Interviewer: Which surface of the target does this binder cover?

Designer: The target is a bacterial protein, the cytotoxic translational repressor of a toxin-antitoxin stability system. The binder, a 64-residue minibinder, lays two helices over an exposed strand and the helices beside it, where hydrophobic side chains lie among lysines and arginines. The structures and the changes in binding all come from computation, and none is measured.

Interviewer: The target sequence is MQSSRRVLFTQEFKRNIKNLAKKYRSIRADLTPYITQLENGELPGDQIPGIEQHVYKVRVPNQSAGKGKRGGFRMIYYLKLKEEIILLSMYSKTIKTDISIEEITQIIKNNS

The starting binder is EEEEEEEEEEELIDELWDFFFEQAEKLQKENGELSFLAIWKIYSMGMDWLEEILEKRKKKKKKQ

Backbone model:
């Protein structure tokens, strides 16, 4: 019961994972520690400033590409209420430099 | 021939991801007894095993 959180996901996140998995087969193993931390009640990564909602960005290694946390993946998630984590988006730093506040806001709107 | 096998493998992996997300959506909507992490771990074990089998097949073909 304690430290248990519901982890949900957006259609954007689902699409992101499926596309990334075609290039980077290690993505399941790379993500597993972070999903575990989230369900245990931890909040990995750093909060993104300038957004009303509690949105976090996590640096995830990309073993398939031989990249550590700095050059690997970014996972974006949102703490909704005190019990829900919404996985919003995921991308590779090789493909995308950063995600904008406007993009994050749009994903949250589309999930509402 | 190699391209055909790679396309079949990618389609199989894509179908497994579809199955995973479908199960996750169903169980969360129904307030299911399994958490997202439990579903993720079960799926990940199956995918790890499948990838190991596929890699063994590729190595056998190269050694022939």
């Amino acid at each position: 019961m304690q430290s248990s959180r519901r982890v949900l996901f957006t259609q954007e996140f689902k699409r992101n994972i499926k596309n990334l998995a075609k290039k980077y087969r290690s993505i399941r193993a790379d993500l597993t520690p972070y999903i575990t931390q989230l369900e245990n009640g931890e909040l990995p990564g750093d909060q993104i400033p300038g957004i009303e909602q509690h949105v976090y960005k996590v640096r995830v290694p990309n073993q398939s590409a031989g990249k550590g946390k700095r050059g690997g993946f970014r996972m974006i998630y949102y703490l909704k209420l005190k019990e829900e984590i919404i996985l919003l988006s995921m991308y590779s730093k090789t493909i995308k430099t950063d995600i904008s506040i406007e993009e994050i806001t749009q994903i949250i709107k589309n999930n509402s | 021939e190699e391209e055909e096998e790679e396309e079949e493998e990618e389609e199989l992996i894509d179908e497994l991801w579809d199955f995973f997300f479908e199960q996750a959506e169903k169980l969360q909507k129904e307030n299911g007894e399994l958490s997202f992490l439990a579903i993720w771990k079960i799926y990940s074990m199956g995918m790890d095993w499948l990838e190991e089998i596929l890699e063994k097949r590729k190595k056998k073909k190269k050694k022939q």

We call the best design so far the parent. The first trial is D14N+Q28Y. Binder D14 forms a salt bridge with the target's K18, while Q28 hydrogen bonds with the target's R6 and V7 and rests on L8. I claim this variant binds better. Agree or disagree?

Designer: Disagree; it is predicted to bind worse, so the starting design stays. No reliable placement emerges. Losing a charge pair or disturbing the hydrogen bonds along the strand could each be responsible.

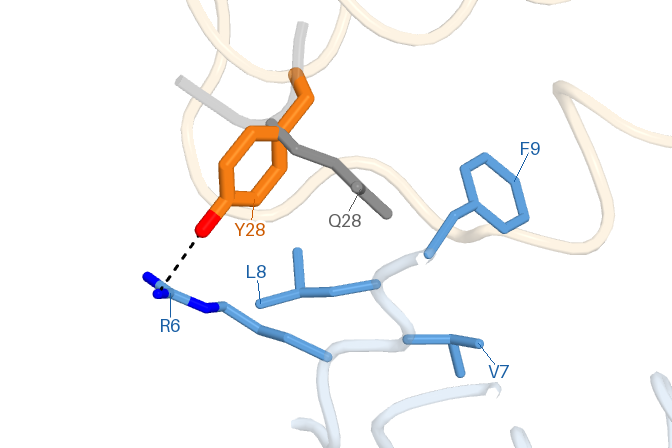
Q28Y beside the target's R6, V7, L8 and F9, with the old side chain gray, the new one orange and target residues blue. Here and below, any dashes link polar atoms that lie close in one sampled model; the text goes by what most predictions agree on, which may be fewer bonds.

Interviewer: Take E25R+Y43F. In the first helix, E25 lies on the target's F9 and hydrogen bonds to Q11. In the second, Y43 leans on the target's R28. Is this variant going to bind worse?

Designer: No, better, by prediction, and it becomes the parent. Binder R25 still lies on F9, and both F43 and now S44 meet the target's R28. Arginine can stack on an aromatic ring, and phenylalanine keeps a ring while shedding a hydroxyl, but neither mutation can take the credit alone.

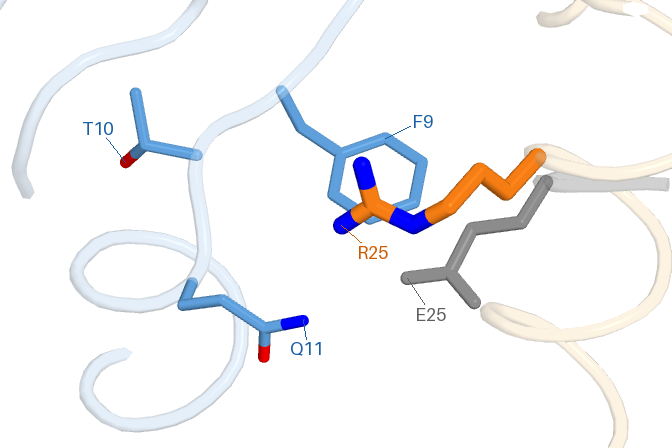
E25R with the target's F9, T10 and Q11.

Interviewer: In F36A+F43D, F36 starts out against the target's V7, F9, I35 and L87, its backbone bonded to E39, and F43 against R28. Is it true that binding would be unaffected?

Designer: No, predicted binding drops sharply, and the pair is discarded. The binder has no dependable position. Alanine probably leaves a hydrophobic hollow unfilled, and aspartate removes a second ring, though its charge might seem to suit arginine.

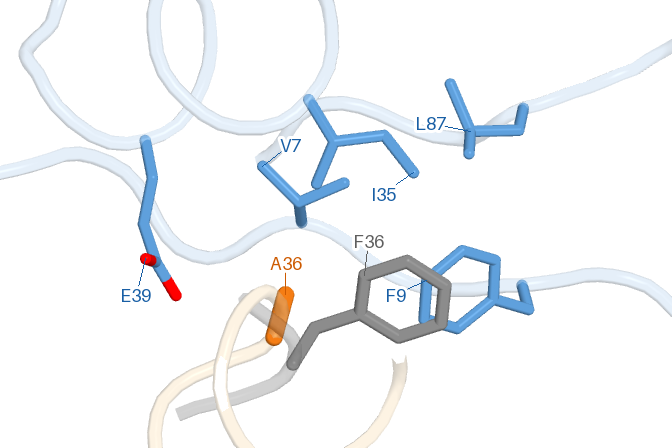
F36A with the target's V7, F9, I35, E39 and L87.

Interviewer: Now L37F+M47L. L37 touches the target's I35, T36 and E39, with a backbone hydrogen bond to E39, and M47 touches R28. Is binding gained or reduced?

Designer: Reduced, in the prediction, so the parent stands. L47 still reaches R28, but F37 loses T36 and the backbone bond. The ring may fit poorly here, though the other mutation could contribute.

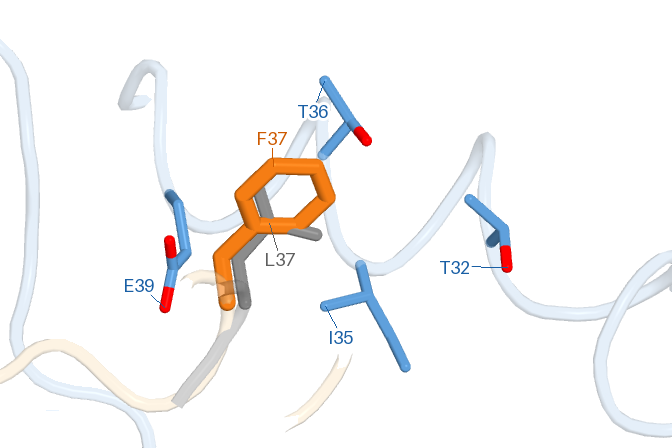
L37F with the target's T32, I35, T36 and E39.

Interviewer: Consider F21Y+D48N. F21 nestles among the target's F9, K14 and I17, and D48 forms a salt bridge with R28. Would this be a step backward?

Designer: Yes, modelled binding worsens, and neither is kept. Y21 leaves I17 and meets T10 and Q11, while N48 holds R28 by a neutral hydrogen bond. The added hydroxyl may draw the ring from its hydrophobic seat, but the weaker charge attraction is another candidate.

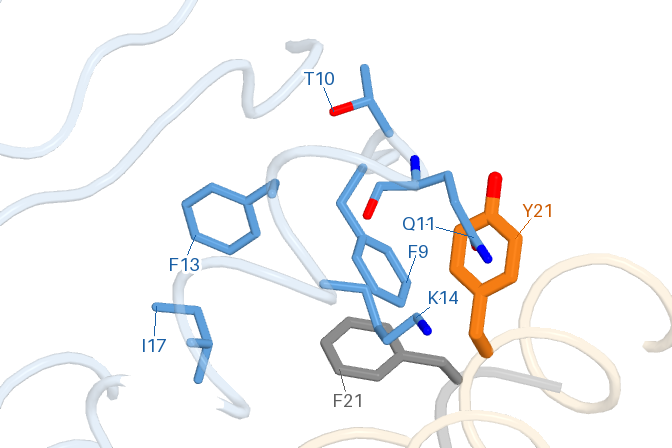
F21Y with the target's F9, T10, Q11, F13, K14 and I17.

Interviewer: W40 sits against the target's R28, L31 and I35 and hydrogen bonds to T32. Is binding enhanced by W40F?

Designer: No, it is computed to be essentially unaltered, and tryptophan stays. F40 contacts R28, T32 and I35 without the hydrogen bond. That suggests a hydrophobic ring does most of the work.

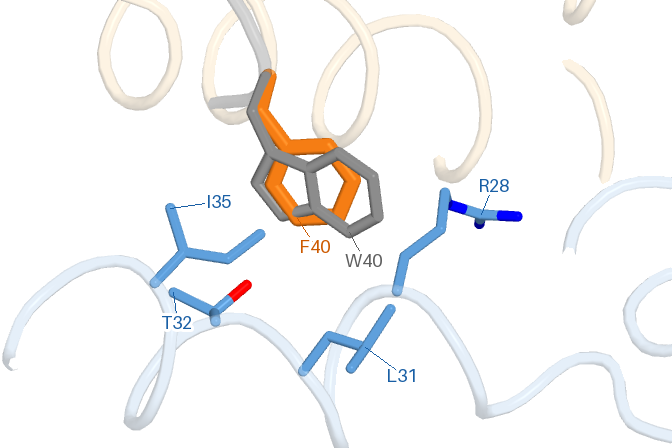
W40F with the target's R28, L31, T32 and I35.

Interviewer: G46, in the second helix, has no lasting contact with the target. My claim is that G46I makes a better binder. Do you agree?

Designer: I disagree; the prediction is about equal, so glycine remains. Isoleucine finds no steady partner either, so its extra hydrophobic surface presumably adds nothing to the interface.

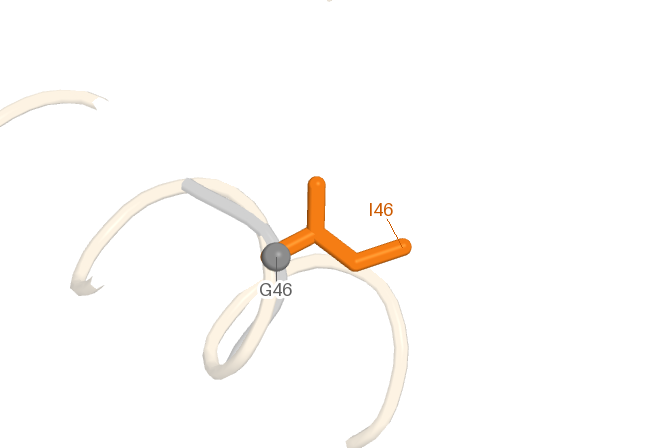
G46I, with no target residue near enough to be drawn.

Interviewer: G32, in the loop between the binder's helices, also lacks a steady contact. Is G32P going to bind worse?

Designer: No, it is expected to bind better, and this is the new parent. P32 only grazes the target's R6, while F36 loses L87 and L37 no longer packs against E39. Contacts don't explain the gain. Proline may stiffen the loop in a shape that suits binding.

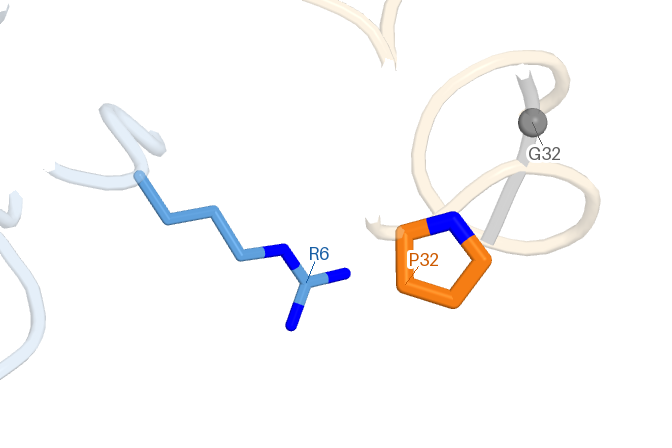
G32P near the target's R6, with the old binder laid onto the new pose.

Interviewer: In A24I+D48N, A24 touches the target's F9, and D48 pairs with R28. Would these leave binding unaffected?

Designer: Yes, essentially unaffected in the model, and the parent is retained. I24 touches F9, and N48 again hydrogen bonds to R28. Unless the mutations offset each other, that salt bridge is dispensable, which points toward F21Y as the earlier problem.

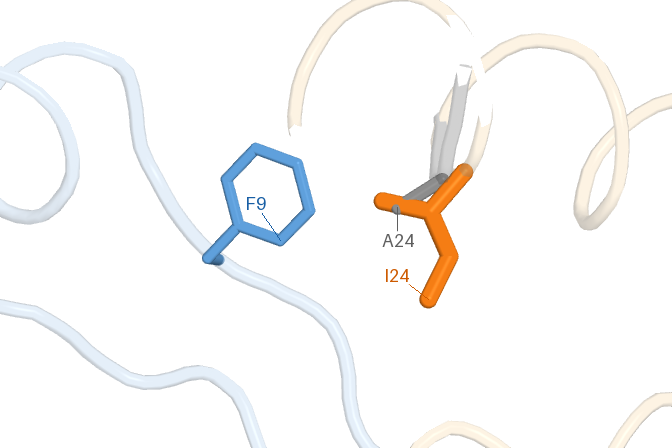
A24I with the target's F9.

Interviewer: What about F43Y+E51D? F43 rests on the target's R28, and E51 forms salt bridges with the target's R25 and R28. Is binding gained or reduced?

Designer: Greatly reduced, by prediction, so both are dropped. Y43 still meets R28, but the shorter D51 reaches only that arginine. Binder W17 also loses the target's A21 and R28. Shorter reach and the restored hydroxyl may both cost something; this trial can't separate them.

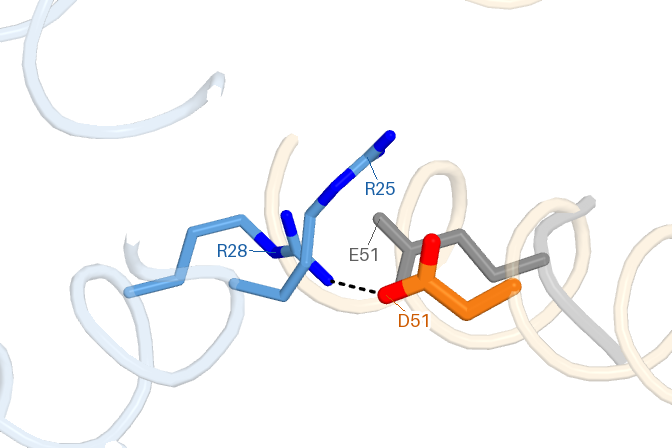
E51D with the target's R25 and R28.

Interviewer: Then W40Y+M47Y. W40 has its contacts with the target's R28, L31, T32 and I35, and M47 lies along R28. A step backward?

Designer: Yes, a large one in predicted binding, and the parent holds. The model finds no convincing arrangement. Since phenylalanine is tolerated at 40, tyrosine's hydroxyl may be unwelcome there, or a ring at 47 may crowd the arginine.

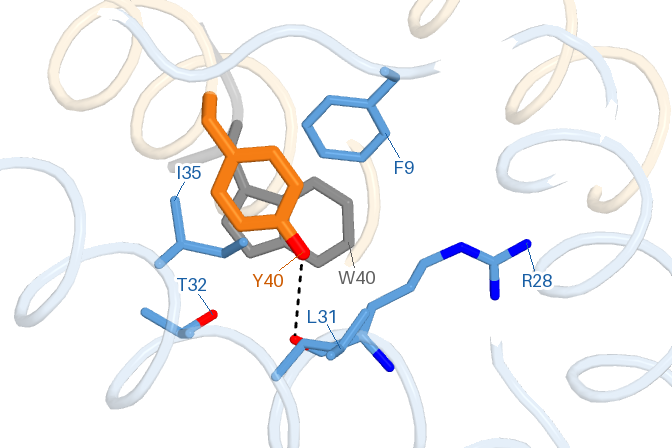
W40Y with the target's F9, R28, L31, T32 and I35.

Interviewer: In F21I+L37Y, F21 begins against the target's F9, K14 and I17, and L37 against I35 and T36, its backbone bonded to E39. Is binding enhanced?

Designer: No, it is predicted to be severely diminished, and we keep the parent. The placement is too uncertain for reading contacts. Removing a ring from one hydrophobic site while putting a bulky polar ring into another plausibly spoils the fit.

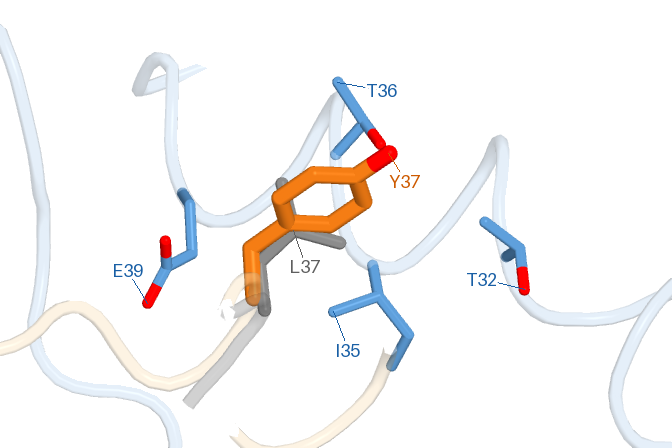
L37Y with the target's T32, I35, T36 and E39.

Interviewer: L37K alone replaces that same leucine, beside the target's I35, T36 and E39. I claim it binds better. Agree or disagree?

Designer: Disagree; it is modelled to bind worse, so leucine stays. K37 keeps T36 and the backbone bond but loses I35, and forms no salt bridge with E39. The position seems to need hydrophobic packing more than a complementary charge.

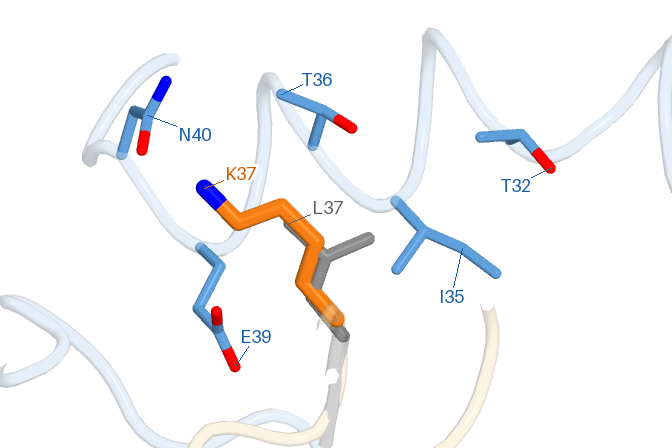
L37K with the target's T32, I35, T36, E39 and N40.

Interviewer: F21L+L37M changes the ring on the target's F9, K14 and I17 and the leucine on I35 and T36. Is this variant going to bind worse?

Designer: Yes, far worse in the prediction, and it is set aside. Yet L21 keeps all three partners, and M37 keeps both and packs on E39 too. Binder D14 shifts from the target's K18 to K22, and W17 loses K18. The local contacts don't explain such a drop; exact shape may matter more than hydrophobicity alone.

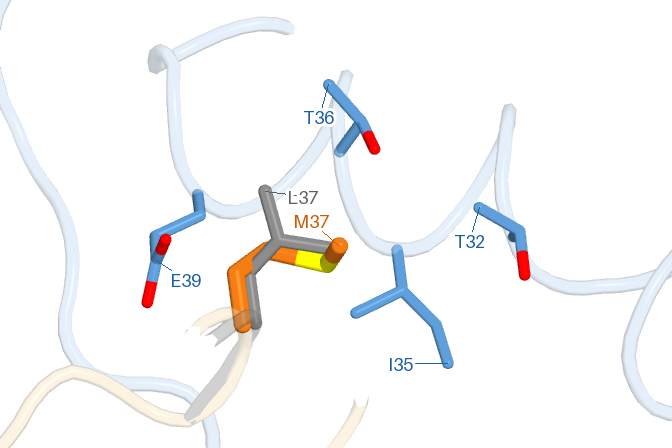
L37M with the target's T32, I35, T36 and E39.

Interviewer: Binder R25 lies on the target's F9 and hydrogen bonds to its backbone. Is it true that R25K would leave binding unaffected?

Designer: Yes, computed binding is about the same, and arginine is retained. K25 merely brushes F9 and Q11, so arginine's particular contacts appear optional. Having a positive charge, or simply avoiding glutamate, may be enough.

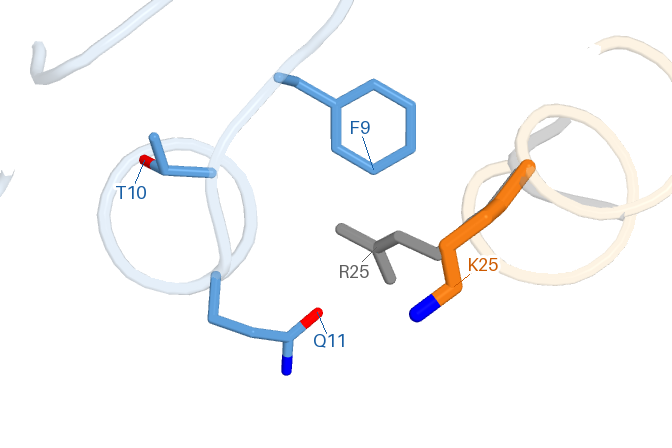
R25K with the target's F9, T10 and Q11.

Interviewer: In D18G+W40Y, D18 pairs with the target's K14 and K18, and W40 sits among R28, L31, T32 and I35. Is binding gained or reduced?

Designer: Heavily reduced, as predicted, so the parent is unchanged. No trustworthy complex emerges. Glycine removes both salt bridges and may loosen the helix. Tyrosine at 40 is suspect again, but it never appears alone.

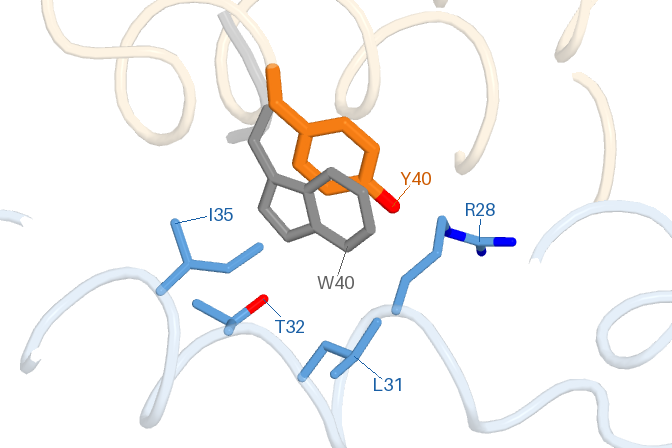
W40Y with the target's R28, L31, T32 and I35, the variant laid onto the earlier design's pose.

Interviewer: D14 has its salt bridge with the target's K18. Would D14I be a step backward?

Designer: No, the prediction is more like standing still, and aspartate stays. I14 leans on the target's K22 instead. Either that contact compensates or the salt bridge matters little, which makes Q28Y the likelier trouble in the first trial.

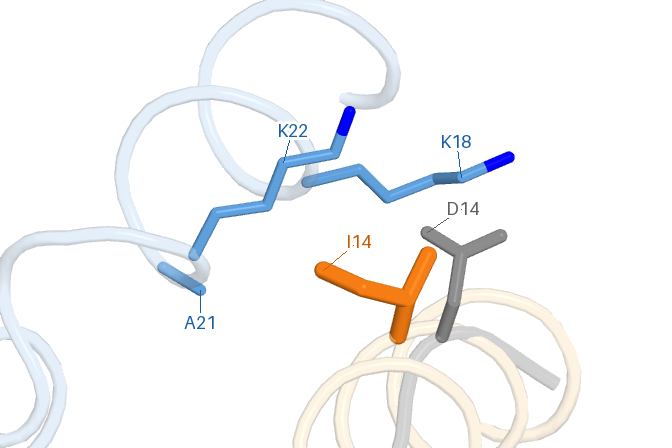
D14I with the target's K18, A21 and K22.

Interviewer: Take W17Y+E22D. W17 touches the target's I17, K18, A21 and R28, while E22 has no steady contact. Is binding enhanced?

Designer: Yes, predicted binding is enhanced, and both are carried forward. Y17 gives up K18 but keeps the others and hydrogen bonds to R28. D22 forms a salt bridge with the target's K14, and binder F21 gains the target's F13. Both new polar contacts suit this basic surface, though their shares are unknown.

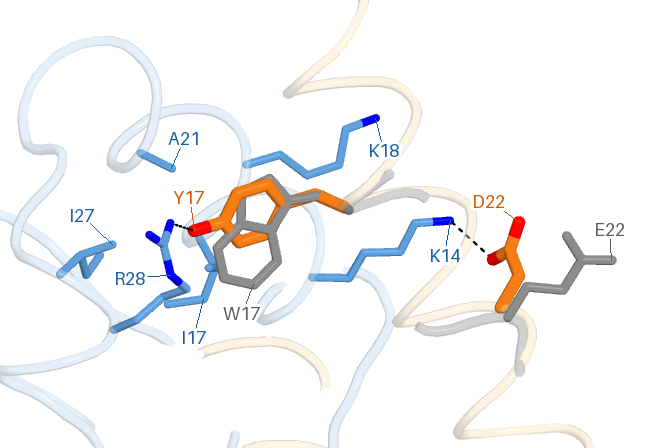
W17Y+E22D with the target's K14, I17, K18, A21, I27 and R28.

Interviewer: Which design comes out best overall?

Designer: That one, carrying W17Y+E22D+E25R+G32P+Y43F. It is predicted to bind far better than the starting design, with a confidently modelled interface.

Its sequence is EEEEEEEEEEELIDELYDFFFDQARKLQKENPELSFLAIWKIFSMGMDWLEEILEKRKKKKKKQ

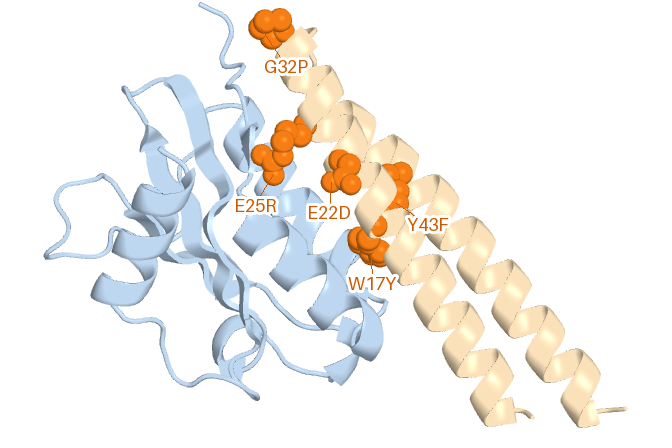
The whole final complex, with the target pale blue, the binder pale orange and side chains that differ from the start as orange spheres.

Interviewer: So what does this target want from a binder?

Designer: The predictions favor a closely fitted hydrophobic center: binder F21 and F36 around the target's F9, with L37 and a tryptophan or phenylalanine at 40 against I35. They favor proline at 32 in the loop, and keeping Q28 along the target's strand.

Around that center, the favored design answers positive charge. Binder D18 and D22 meet the target's K14, with D18 also reaching K18, while Y17, F43, M47 and E51 surround the target's R28. Position 25 takes arginine or lysine, and 14 and 46 tolerate isoleucine, as 24 and 48 seem to tolerate a joint change.

The predictions argue against lysine at 37. From paired mutations, and so less firmly, they also discourage other replacements for F21 or L37, shrinking F36, tyrosine at 28 or 40, glycine at 18 and shortening E51.